The target is the protein component of ribonuclease P from Alphaproteobacteria: MPAQDTSSAQHSASRSVSKAELRRLIRRRDFLRLAASGIRAARPGLVLQAAPRPASTSEGGASEHEIGVGFTTTRKLGKAVTRNRIRRRLREAARLVLADAARPGTDYVLIGRKTTLDRSFGDLCRDLRSALEQVHRRLDRDGSNDKQRARR

The starting design is a 63-residue minibinder: PPEFVAFAADDGALYVPRDYAEEVMRRLGITEEELEALQKGELPELMQEFMDAYAEVINEREQ

The site on the target is strongly basic. Its helices contribute Arg28, Arg83, Arg87, Lys114 and Gln134, along with the nonpolar Phe31, Leu32 and Ala35. Its strands supply Arg24, Arg40, Val47, Phe71, Thr72 and Ile111, among others, and its loops include Arg113 and the stretch from Thr73 to Leu77. Every structure and binding outcome described here is a model's prediction, and none has been measured. Each step makes replacements in the binder and is compared with the reference, the best design up to that point. The first reference is the starting design, which the model cannot place on the target with confidence.

The first step, A8G + A9S + M51K, gives a predicted loss. It makes a binder loop more flexible and polar and puts a positive charge in helix 3. That charge may be unwelcome near so basic a target, but neither design docks reliably enough to show it.

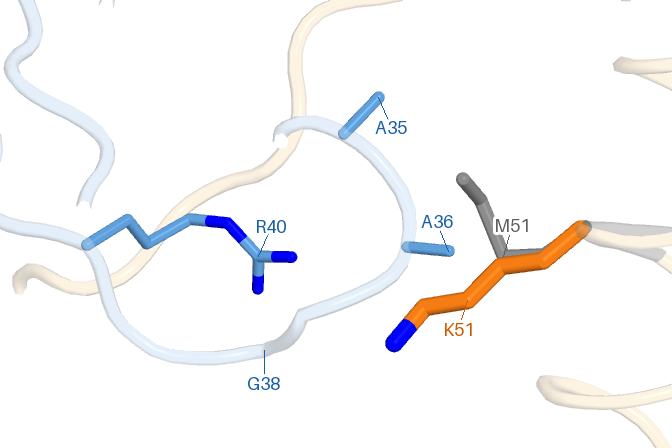
M51K near target Ala35, Ala36, Gly38 and Arg40, with the old side chain in gray, the new one in orange and target residues in blue. Each close-up shows one of several predicted models, with close polar atoms joined by dashes; the text follows the consensus of the predictions, so the two can differ.

F4Y + A8D + M47A also brings a predicted loss. Strand 1 acquires a hydroxyl, the loop gains an acid and helix 3 gives up a long nonpolar side chain. The added negative charge is not enough, in this combination, to settle the binder on the target.

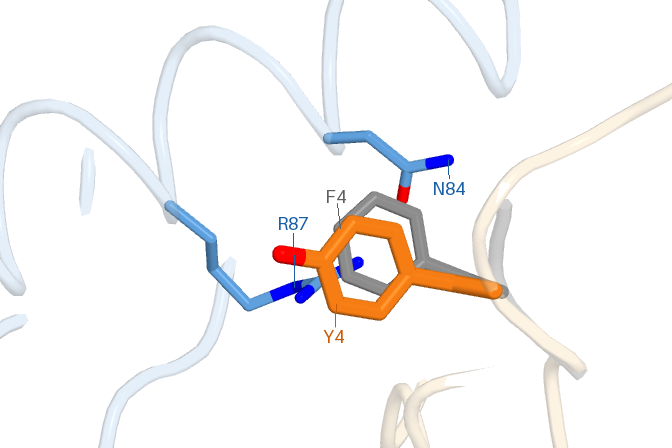
F4Y with target Asn84 and Arg87.

With A13V + Y54V, the model predicts a loss. Branched valines take the place of a small loop residue and an aromatic ring in helix 3. Valine suits helices poorly, which could matter at position 54, although there are no dependable contacts to consult.

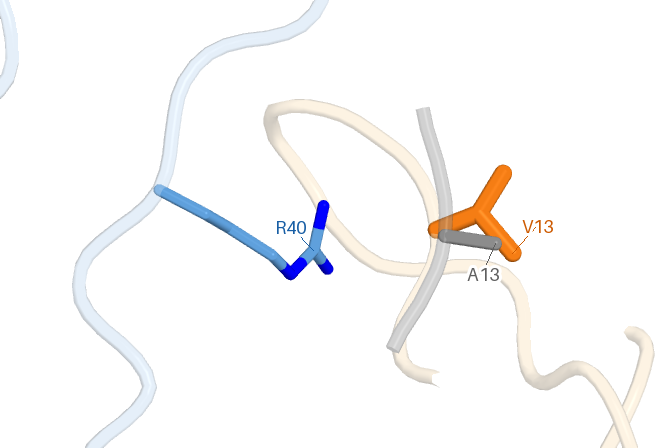
A13V with target Arg40.

Y54W + E62R results in a predicted loss. Both replacements lie in helix 3, where one enlarges a ring and the other reverses a charge. Repulsion from the target's arginines is plausible, but the placement remains uncertain.

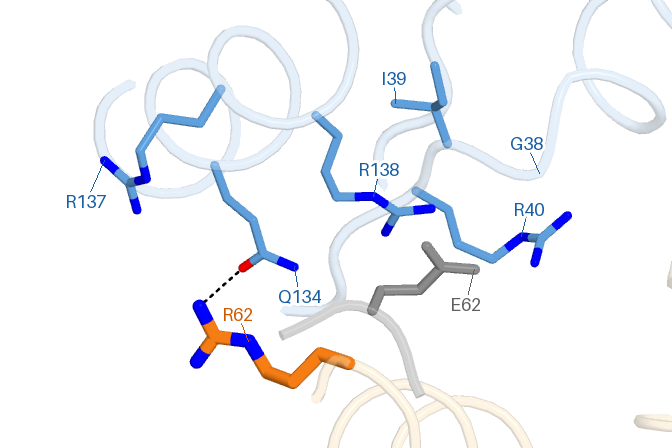
E62R with target Arg40, Gln134, Arg137 and Arg138.

For F4I + A8S + A13R, the prediction is a loss. The strand 1 residue becomes aliphatic, while the loop takes on a hydroxyl and a positive charge. Without a defined interface, their effects cannot be separated.

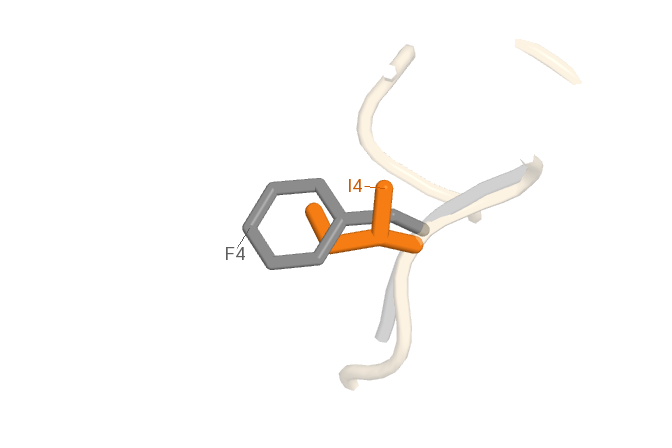
F4I, with no target residue close enough to draw.

E62D + Q63L leaves predicted binding essentially unchanged. Shortening the acid at the end of helix 3 and making the terminal residue nonpolar yields no credible pose, and the starting design remains the reference.

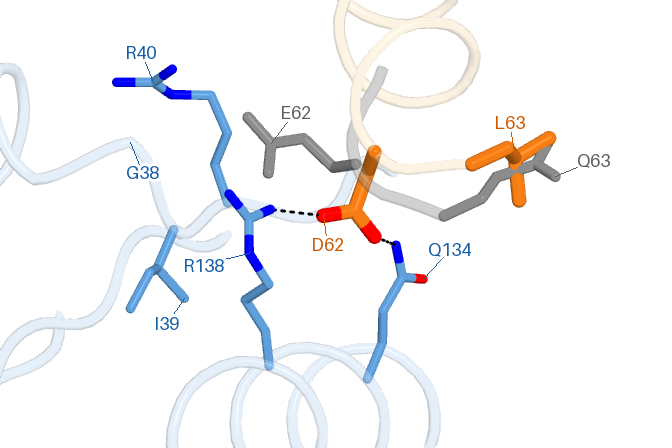
E62D + Q63L with target Arg40, Gln134 and Arg138.

F4G + I58M produces a predicted loss. Glycine removes the side chain from a strand 1 position and may loosen the strand, while methionine makes a nonpolar side chain in helix 3 more flexible. The model again offers no reliable contacts to explain the result.

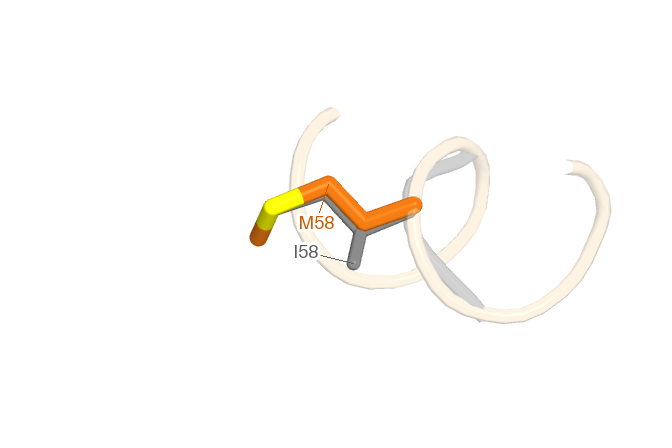
I58M, with no target residue close enough to draw.

A8K + A13L + Y20E comes out as a predicted loss. The loop receives a base and a bulkier nonpolar group, and helix 1 exchanges a ring for an acid. This variant also lacks a settled position, so the cause is unresolved.

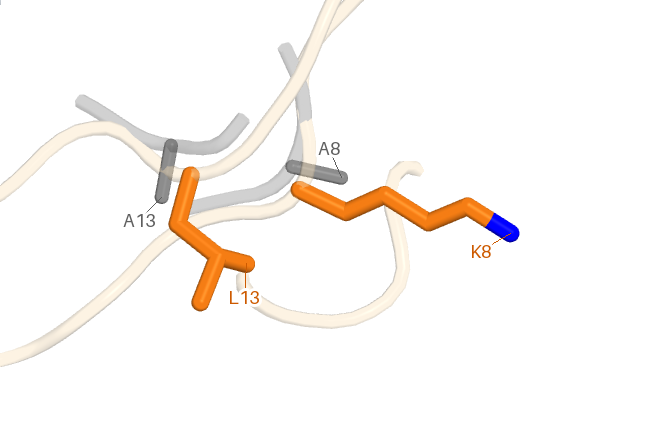
A8K + A13L, with no target residue close enough to draw.

F4V + Q63N gives a large predicted gain and becomes the reference. The binder now adopts a well-defined pose. Val4, in strand 1, rests against target Ala35 and Ala36, and the terminal Asn63 hydrogen-bonds to target Gln134. A compact nonpolar group may fit this helical surface better than a ring, and the shorter amide may be better placed for its partner. Neither replacement can take the credit alone. Isoleucine and glycine at position 4 both appeared in unfavorable combinations, so merely removing the ring does not guarantee a gain.

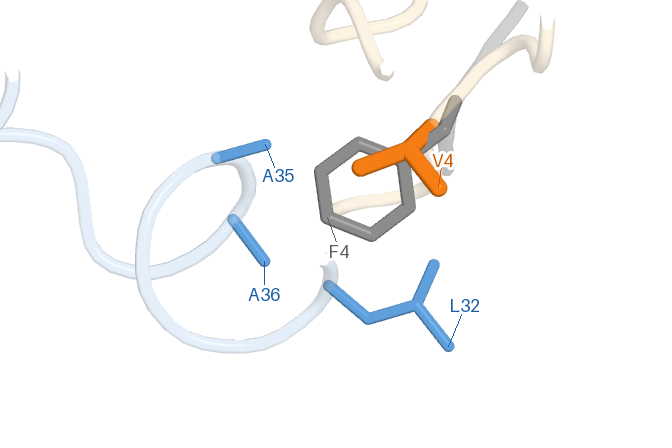
F4V with target Leu32, Ala35 and Ala36.

Y20H + Y54R causes a large predicted loss. In the reference, binder Tyr20 lies against target Arg40, while Tyr54 only grazes Arg40 and Gln49. The variant no longer has a reliable pose. Histidine offers a smaller face for the arginine to rest on, and Arg54 would bring a like charge close to it, so either could be responsible.

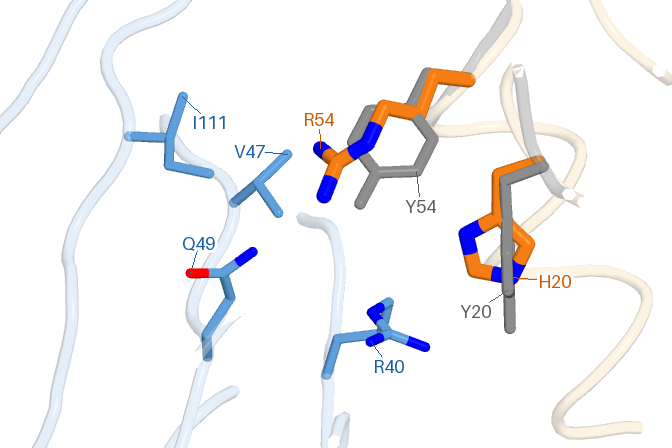
Y20H + Y54R with target Arg40, Val47, Gln49 and Ile111.

A8P + A13P + P44G yields a predicted gain, and all three replacements are carried forward. Binder Ala8 had only brushed target Thr74 and Arg75, whereas Pro8 packs against Arg75 and forms a main-chain hydrogen bond with it. Ala13 had made marginal contact with target Thr72, whereas Pro13 hydrogen-bonds to it through the backbone and nestles against Arg28 and Phe31. The prolines probably stiffen the loop in a shape that suits the target, while adding nonpolar surface.

Gly44, in helix 3, largely gives up the packing that Pro44 had with target Lys76, so its own contribution is unclear. Elsewhere, binder Val4 trades contact with target Ala35 for Leu32, Asp10 settles against Arg87, and Asp11 gains a salt bridge to Arg24.

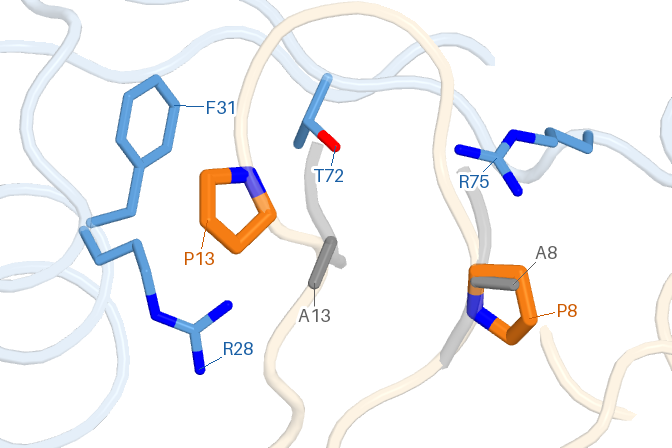
A8P + A13P with target Arg28, Phe31, Thr72 and Arg75.

With E3D + D11N + D52S, the outcome is a large predicted loss. Binder Glu3 had little contact beyond a light touch on target Ala36. Asp11, however, formed salt bridges with Arg24, Arg87 and Arg91 and packed against Phe71 and Arg87, while Asp52 in helix 3 paired with Arg113. Asparagine and serine can hydrogen-bond but carry no charge. Losing these ion pairs is the likeliest reason that the pose becomes uncertain, though their separate weights are unknown.

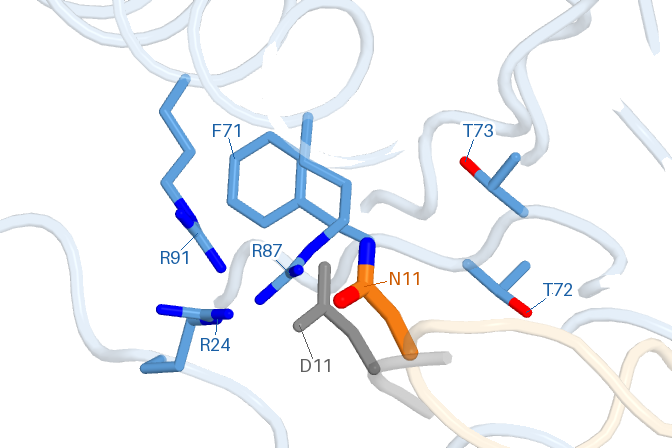
D11N with target Arg24, Phe71, Arg87 and Arg91.

D10Y + Y54L leads to a large predicted loss. Binder Asp10 had joined its backbone to that of target Thr73, formed a salt bridge with Arg83 and packed against Arg87. Tyrosine is neutral and much bulkier, and seems ill suited to this spot between arginines. Leu54 also removes a ring lying near target Arg40 and Gln49, so the failure to dock convincingly cannot be assigned to position 10 alone.

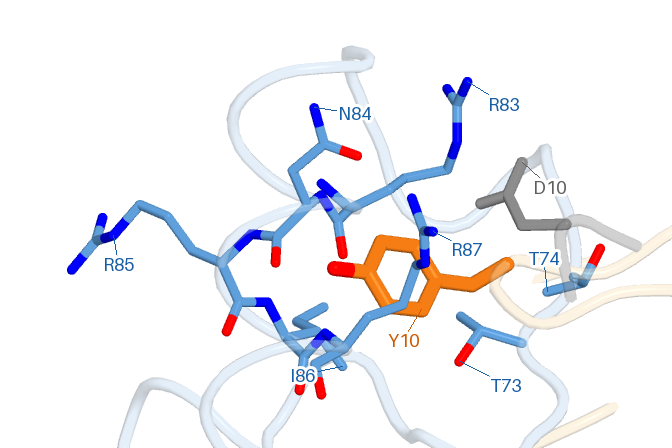
D10Y with target Thr73, Arg83 and Arg87.

The model assigns P17W + G44Y a large predicted loss. Both original residues sit at the margin of the interface, Pro17 of strand 2 beside target Ala35 and Arg40, and Gly44 beside Lys76. Such faint contacts do not explain why the pose is lost. The large rings may crowd the target or disturb the binder's own fold.

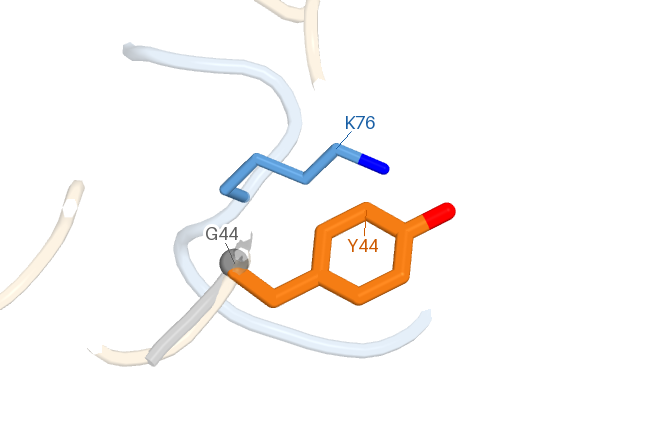
G44Y with target Lys76.

V16I + V24I delivers a predicted gain and becomes the reference. Neither position, in strand 2 and helix 1 respectively, touches the target consistently before or after. The contact that appears is elsewhere, a hydrogen bond from binder Tyr54 to target Arg40. Slightly larger side chains may fill out the binder's interior and adjust how its surface is presented, but this is an inference.

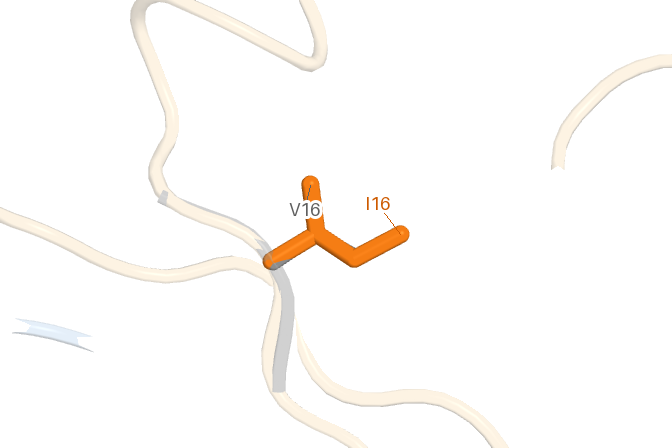
V16I, with no target residue close enough to draw.

V4Y + G12L + Y15V incurs a large predicted loss. In the reference, binder Val4 packs against target Leu32, and Gly12 uses its backbone to hydrogen-bond with the main chain of Phe71 and with Thr72. Tyr15, in strand 2, covers Arg28, Phe31 and Leu32 and also hydrogen-bonds to Arg28. The variant has no dependable pose. Leucine probably obstructs the close approach that glycine allows, valine lacks the reach and hydroxyl of Tyr15, and a ring returns to position 4. Any of these could contribute.

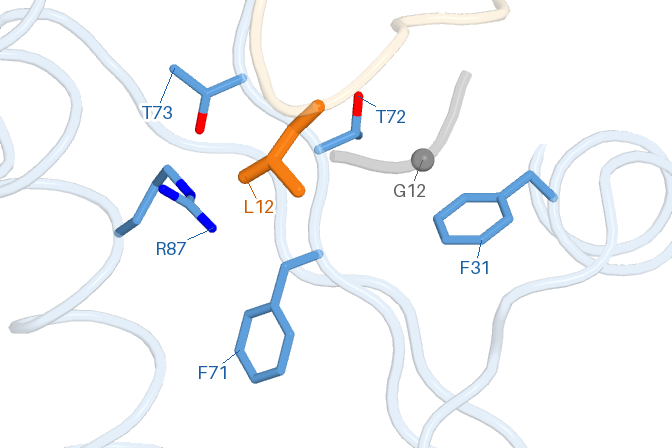
G12L with target Phe31, Phe71, Thr72, Thr73 and Arg87.

D10E + P13S + L14F registers a large predicted loss. Binder Asp10 by now forms salt bridges with target Arg75 as well as Arg83, Pro13 lies against Arg28 and Phe31, and Leu14 packs against Thr74 and Ile111. The replacements lengthen the acid, relax the loop and enlarge a nonpolar contact, and the model can no longer place the binder reliably. Because the charge is preserved, the result suggests that shape and rigidity also matter along this segment.

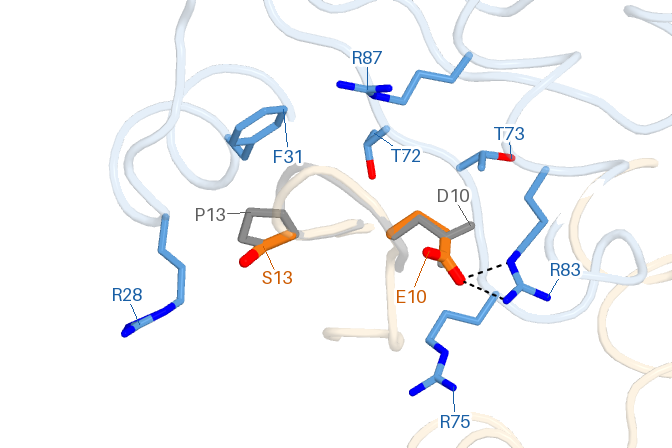
D10E + P13S with target Arg28, Phe31, Arg75, Arg83 and Arg87.

A53T + N63Q ends in a large predicted loss. Position 53, in helix 3, has no persistent target contact with either residue. Gln63 does not maintain the hydrogen bond that Asn63 made to target Gln134. Farther away, binder Tyr20 loses both its packing and its hydrogen bond with Arg40, and Tyr15 stops packing against Arg28. Together with the gain from F4V + Q63N, this points toward asparagine at the terminus, although a branched threonine could also unsettle the helix.

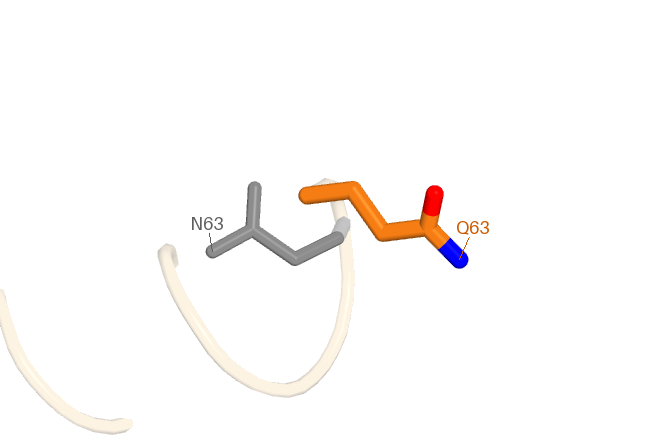
N63Q, with no target residue close enough to draw.

The best design overall is the reference established by V16I + V24I. It carries F4V + A8P + A13P + V16I + V24I + P44G + Q63N, has a confidently modelled interface and represents a large predicted gain over the start.

Its sequence is: PPEVVAFPADDGPLYIPRDYAEEIMRRLGITEEELEALQKGELGELMQEFMDAYAEVINEREN

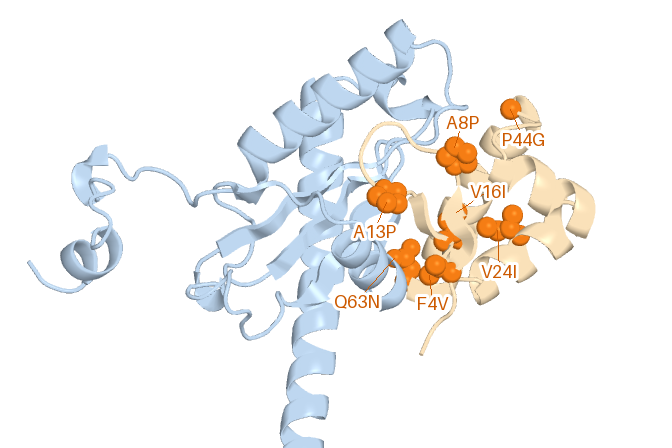
The final complex, with the target in pale blue, the binder in pale orange and side chains that differ from the start as orange spheres.

For this target, the predictions favor a binder whose loop at positions 8 to 13 lays its backbone along target Phe71 to Arg75. That loop is best served by prolines at 8 and 13, glycine at 12, and short acids at 10 and 11, with Asp10 facing target Arg75 and Arg83 and Asp11 facing Arg24 and Arg87. Beside it, a compact Val4 and an aromatic Tyr15 cover the helical patch around target Phe31 and Leu32, and Leu14 meets Thr74 and Ile111.

The binder's helices supply the rest of the modelled interface. Target Arg40 is surrounded by the hydrogen-bonding rings of Tyr20 and Tyr54, the nonpolar Ile58 and the acidic Glu62. Binder Met47 packs against target Lys76, Gln48 hydrogen-bonds to the Lys76 backbone and to Lys114, and Asp52 pairs with Arg113. A short amide at position 63 reaches target Gln134, and isoleucines at 16 and 24 appear to help indirectly.

The predictions disfavor neutralizing the interface acids, adding positive charge near the target's arginines, replacing the contacting tyrosines, and adding bulk at positions 10, 12, 14, 17 or 44. Since every step combines replacements, these preferences are better supported as a pattern than at any single position.